The target is a luciferase domain-containing protein from Solirubrobacterales.

Target sequence: MTETRPAGERIIEEVTSWPGVTAGPGDRGELSLRLGRRELGHLHGDHALHIGFPKTVWHELYDAGRIGYHPVFPGKPGYAARRIETEDDVQDAIALLRLNYDRALARHGLPAEEDHPSTASSDPSRFSGSS

Starting minibinder sequence: MSSIERIYESLKTYKEKLDSSEGDEYYDQFDRLIKSILKEAERNGSLSSEEYHLALMVDFVLRMTGDDDEELDDAIKDLKKYLESQ

All structures and outcomes here are computed predictions, unverified by measurement.

## Round 1: Arg63

The binder's arginine 63 to asparagine variant is predicted to lose affinity relative to the starting design. Arg63, on helix 3, forms a salt bridge with target Glu39, despite sitting near the target's positive Arg28. The shorter, neutral asparagine only grazes target Glu39 and Arg34, suggesting that the bridge outweighs the repulsion. The starting design remains the current lead.

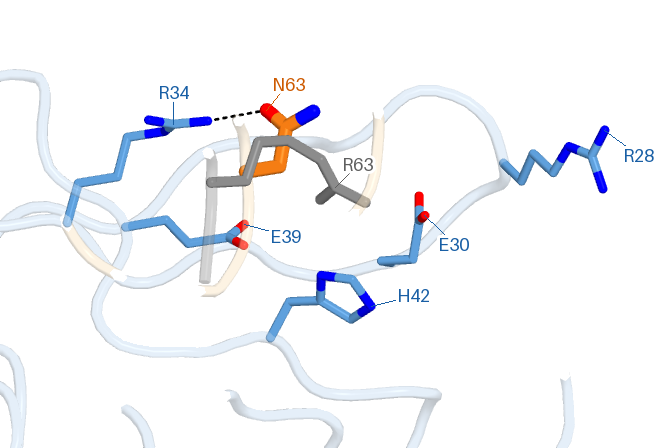
Arginine 63 to asparagine, with the old side chain gray, the new one orange, and target residues including Arg28, Arg34 and Glu39 blue. Throughout, dashed lines are the polar contacts of just the one model drawn; only those that persist from model to model count as bonds in the text.

## Round 2: Asp24

When aspartate 24 to tyrosine is introduced into the current lead, predicted binding declines. On helix 2, tyrosine still rests against target Arg37 but cannot reproduce aspartate's salt bridges to target Arg37 and Arg38, which probably explains the loss. Binder Lys35 also loses its bridge to target Asp27.

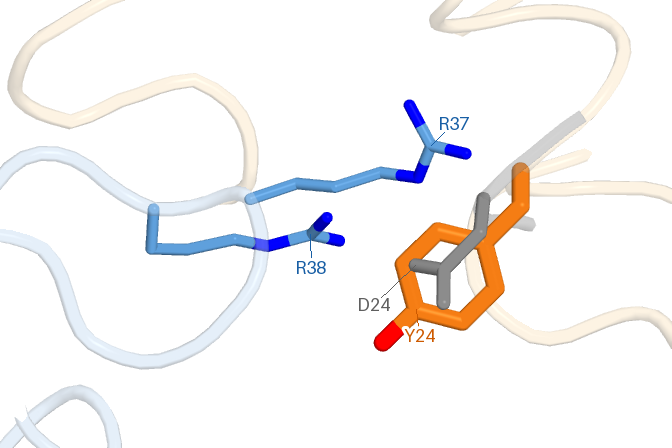
Aspartate 24 to tyrosine, with target Arg37 and Arg38.

## Round 3: Leu18

The predicted binding outcome for leucine 18 to glutamine, against the current lead, is a wash. This helix 1 leucine only brushes target Arg38, Arg107 and His108, and glutamine brushes Arg107 alone, so there seems little to lose. The mutation is not kept.

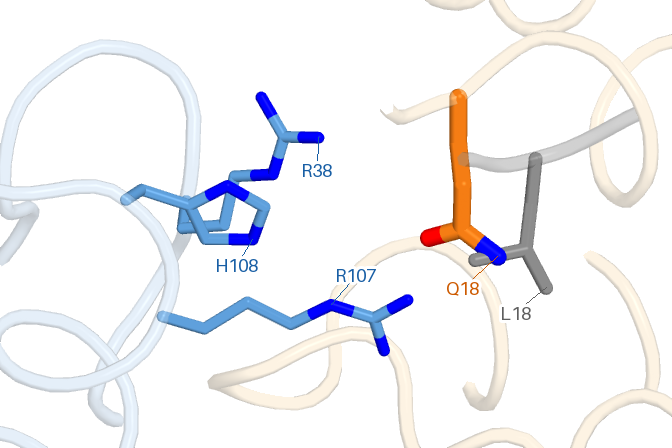
Leucine 18 to glutamine, with target Arg38, Arg107 and His108.

## Round 4: Asp28

The aspartate 28 to tyrosine variant is expected to keep about the current lead's affinity, and is set aside. This helix 2 position gives up its salt bridge to target Arg37 but still lies against it. Binder Tyr14 shifts its hydrogen bond from target Arg38 to Arg37, perhaps compensating.

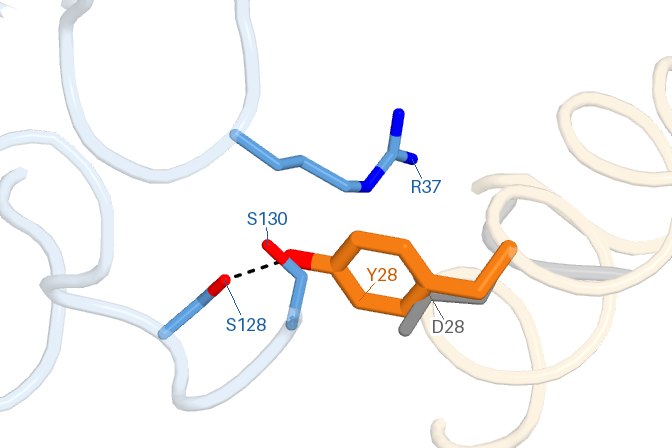
Aspartate 28 to tyrosine, with target Arg37.

## Round 5: Asp19

With aspartate 19 to lysine, modelled binding holds steady. Reversing this loop residue's charge breaks its salt bridge to target Arg107 and leaves it without a stable partner. That bridge appears dispensable, and the current lead stands.

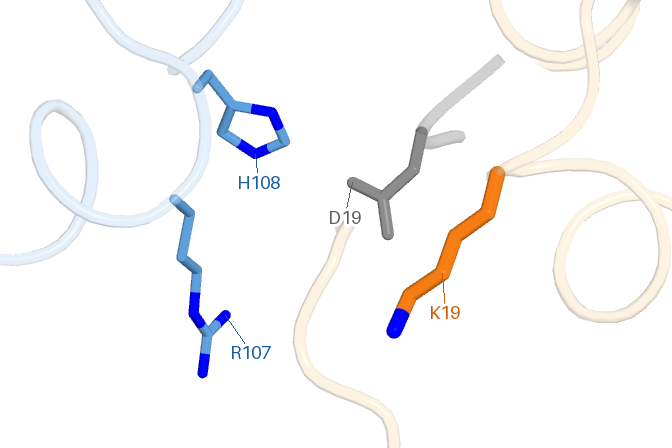
Aspartate 19 to lysine, with target Arg107 and His108.

## Round 6: Arg63

For arginine 63 to alanine, the computed binding outcome is a loss against the current lead. Alanine scarcely reaches target Glu39 and has no charge to pair with it. As with asparagine, relieving the repulsion from target Arg28 apparently fails to repay the missing salt bridge.

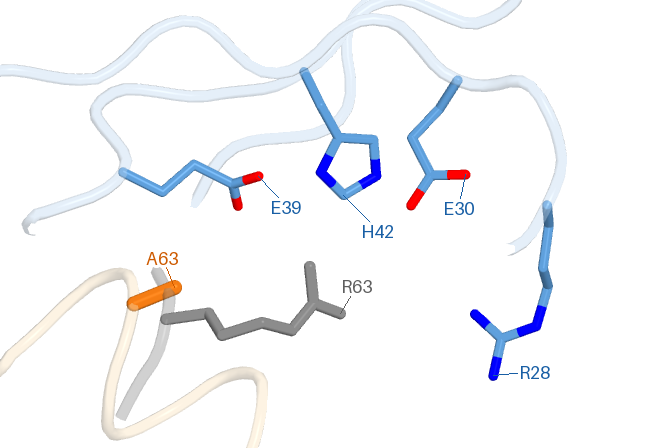
Arginine 63 to alanine, with target Arg28 and Glu39.

## Round 7: Met64

The methionine 64 to glutamate variant is predicted to lose a great deal of affinity. From helix 3, methionine nestles against target His42, His50 and Ile51. Glutamate keeps the Ile51 contact and a backbone hydrogen bond to target Gly52, but loses the histidine packing and brings negative charge near target Glu39. Repulsion and poorer packing probably both contribute.

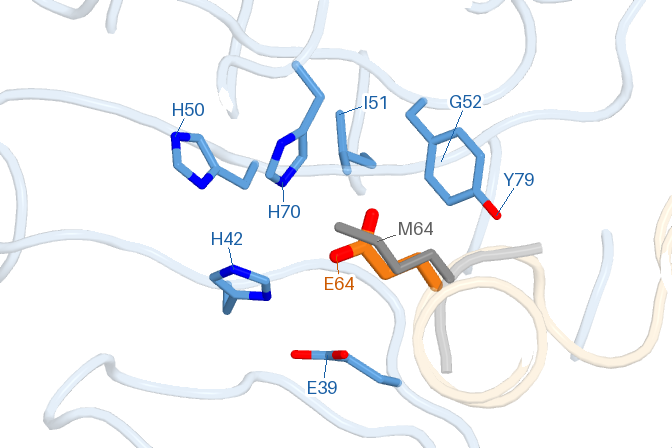
Methionine 64 to glutamate, with target Glu39, His42, His50 and Ile51.

## Round 8: Thr65

When threonine 65 to leucine enters the current lead, predicted binding improves greatly. Threonine, at the end of helix 3, offers a backbone hydrogen bond to target Arg103. Leucine instead lies across target Gly52, Phe53 and Pro54, a largely nonpolar surface that plausibly suits its bigger hydrocarbon side chain.

Nearby, binder Met57 gains contact with target Tyr79, and binder Phe60 with target Ile51 and Gly52. This added packing seems to outweigh the contacts that binder Tyr14 and Asp24 lose around target Arg37 and Arg38. The variant becomes the current lead.

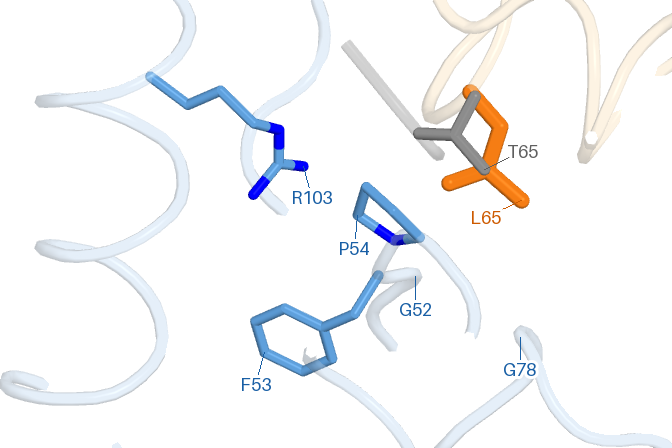
Threonine 65 to leucine, with target Gly52, Phe53, Pro54 and Arg103.

## Round 9: Tyr27

Against the new lead, tyrosine 27 to glutamine is a wash in predicted binding and is not adopted. On helix 2, tyrosine's contact with target Arg37 gives way to a hydrogen bond with that residue's backbone, apparently an even trade.

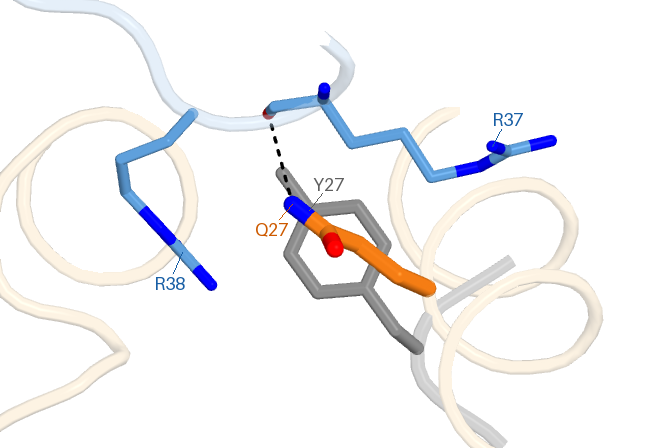
Tyrosine 27 to glutamine, with target Arg37 and Arg38.

## Round 10: Phe60

The phenylalanine 60 to tyrosine variant is expected to lose affinity. This helix 3 ring sits among target Ile51, Gly52, His70, Phe73 and Tyr79, and tyrosine retains only the last three. Its added hydroxyl needs space and a polar partner, and may push the ring out of a snug fit.

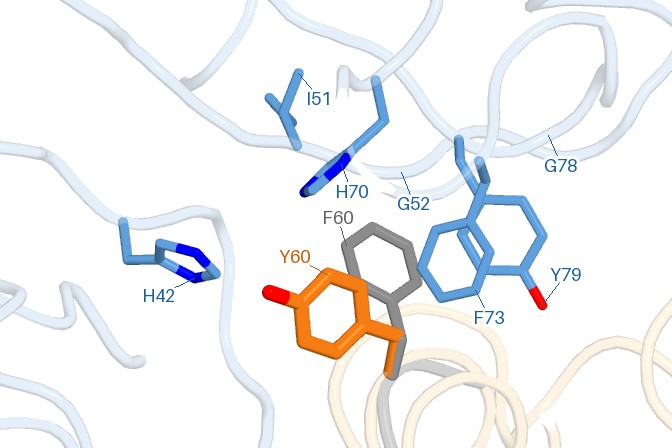
Phenylalanine 60 to tyrosine, with target Ile51, Gly52, His70, Phe73 and Tyr79.

## Round 11: Asp68

When aspartate 68 to leucine is introduced, modelled binding holds steady. Either side chain leans on target Pro54 from this binder loop, so extra hydrophobicity brings no evident benefit. The current lead keeps its aspartate.

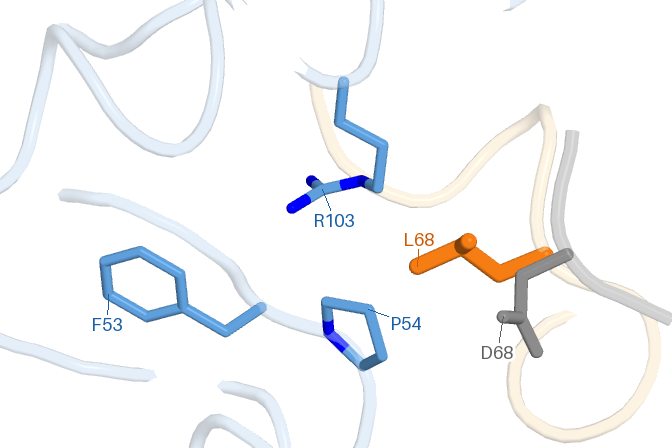
Aspartate 68 to leucine, with target Phe53, Pro54 and Arg103.

## Round 12: Leu38

For leucine 38 to alanine, predicted binding comes out about level with the current lead, which stands. Leucine on helix 2 only skims target Arg28, and alanine makes no lasting contact, consistent with a marginal role at the interface.

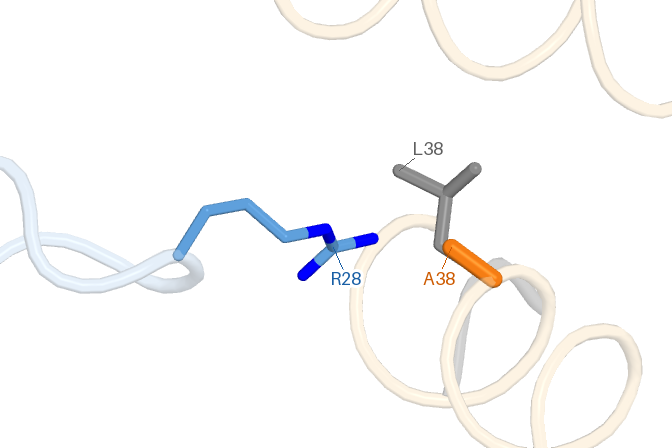
Leucine 38 to alanine, with target Arg28.

## Round 13: Asp19

The aspartate 19 to glutamate variant is predicted to keep similar affinity, and is not carried forward. The longer acid preserves the salt bridge to target Arg107. Taken with the earlier lysine, this suggests a tolerant position.

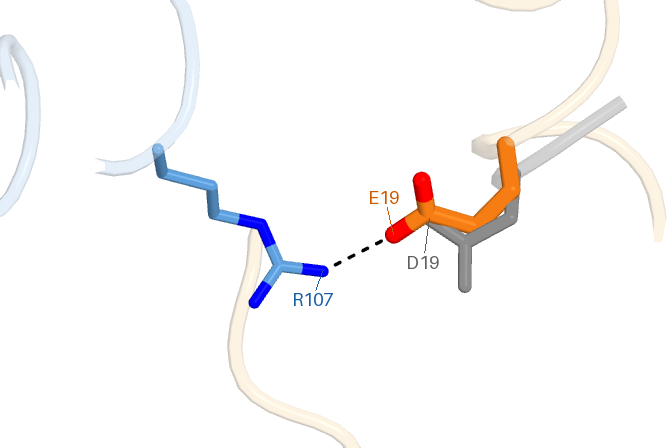
Aspartate 19 to glutamate, with target Arg107.

## Round 14: Asp28

With aspartate 28 to glutamate, computed binding stays about the same. In the Leu65 background neither acid holds a consistent target contact, so the extra reach seems to go unused. The current lead is unchanged.

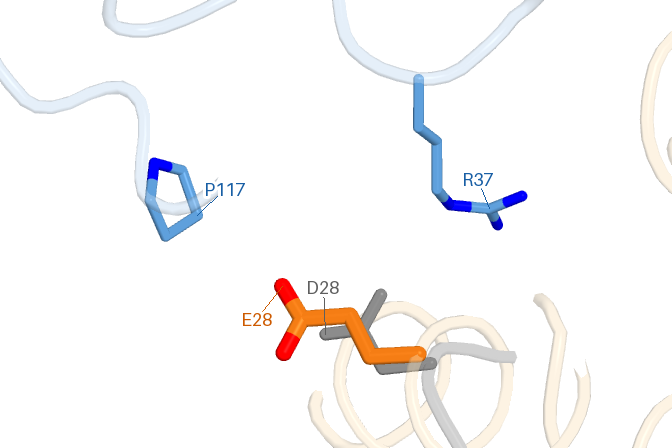
Aspartate 28 to glutamate, with target Arg37 and Pro117.

## Round 15: Arg63

The predicted binding outcome for arginine 63 to leucine is a loss against the current lead. The backbone hydrogen bond to target Glu39 survives, but the salt bridge and packing against that residue disappear. Polar, small and hydrophobic replacements have all fallen short, pointing to a need for arginine's charge and reach.

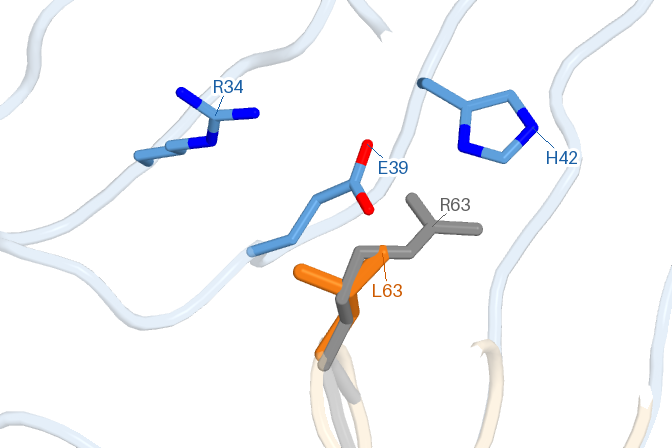
Arginine 63 to leucine, with target Arg34, Glu39 and His42.

## Round 16: Asp74

The aspartate 74 to glutamate variant is expected to lose affinity. Both acids form a salt bridge from helix 4 to target Lys55, so the contacts do not explain the decline.

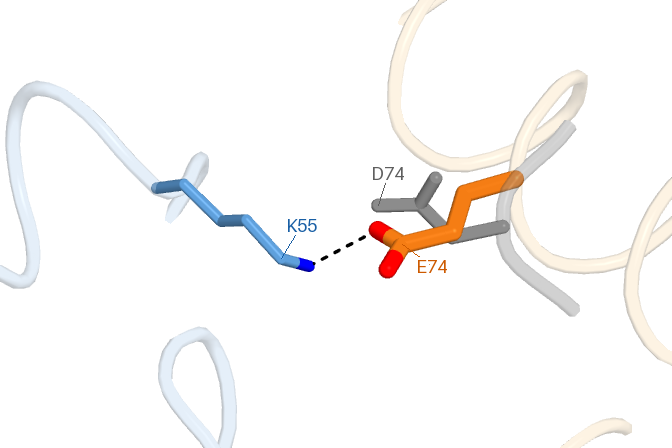
Aspartate 74 to glutamate, with target Lys55.

## Round 17: Met64

When methionine 64 to glutamate is introduced alongside Leu65, predicted binding declines sharply. Methionine fits against target Glu39, Gly41, His42 and Ile51, whereas glutamate makes only glancing contacts. Burying a carboxylate beside an acidic residue is probably too costly in either background.

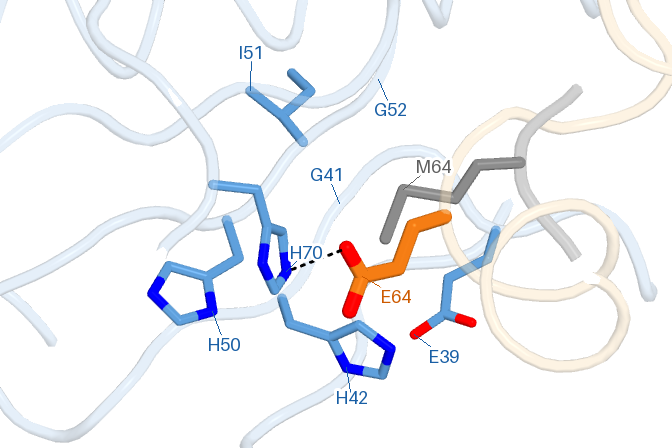
Methionine 64 to glutamate, with target Glu39, Gly41, His42 and Ile51.

## Round 18: Glu71

For glutamate 71 to methionine, the computed binding outcome is a gain over the current lead. On helix 4, glutamate touches target Pro54 and holds target Lys55 through a salt bridge and a hydrogen bond to its backbone. Methionine instead settles against target Lys55, Gly78 and Tyr79.

A flexible nonpolar chain plausibly suits the aromatic ring and lysine's hydrocarbon stem, while binder Asp74 still pairs with the lysine's charge. Elsewhere, helix 2 regains salt bridges to target Asp27 and Arg37, and binder Asp67 loses its bridge to target Arg38. The mutation is kept.

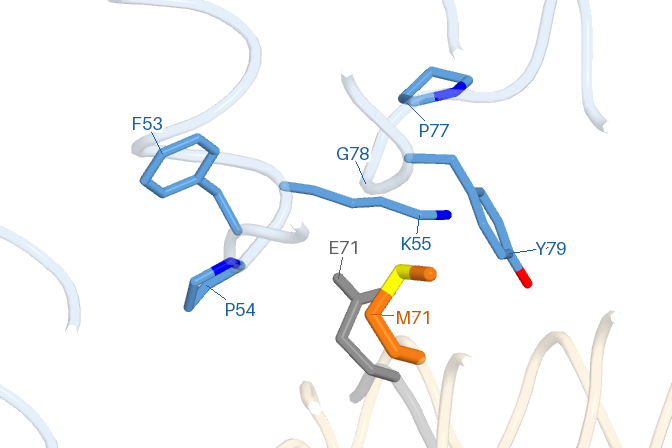
Glutamate 71 to methionine, with target Pro54, Lys55, Gly78 and Tyr79.

## The resulting design

The best design combines threonine 65 to leucine with glutamate 71 to methionine, and is predicted to bind far better than the start, through a confidently modelled interface.

Final sequence: MSSIERIYESLKTYKEKLDSSEGDEYYDQFDRLIKSILKEAERNGSLSSEEYHLALMVDFVLRMLGDDDEMLDDAIKDLKKYLESQ

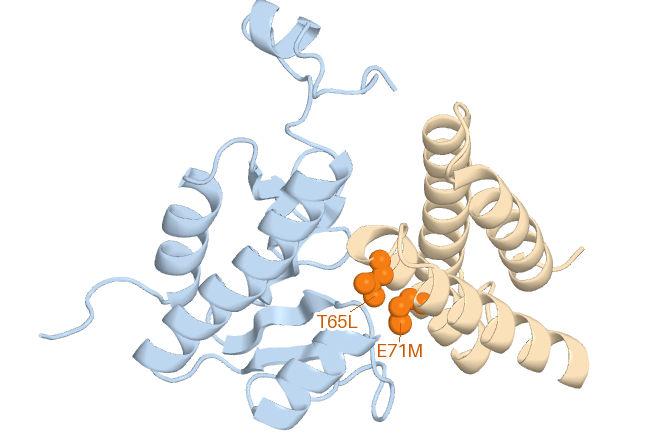
The final complex, with the target pale blue, the binder pale orange, and the mutated side chains Leu65 and Met71 as orange spheres.

## What this target wants

The predictions favor a nonpolar core centered on binder helix 3. Phe60 sits among the target's aromatic rings, Met64 against target His42 and Ile51, and Leu65 across target Gly52 to Pro54. Binder Met71 extends this packing to target Gly78 and Tyr79.

Around that core, they favor specific charges: binder Arg63 for target Glu39, binder Asp24 for target Arg37, and binder Asp74 for target Lys55. Binder positions 18, 19, 27, 28, 38 and 68 tolerate the mutations tried, without clear benefit.

Above all, the predictions argue against glutamate at binder position 64. They also disfavor uncharged residues at 63, tyrosine at 24 or 60, and a longer acid at 74.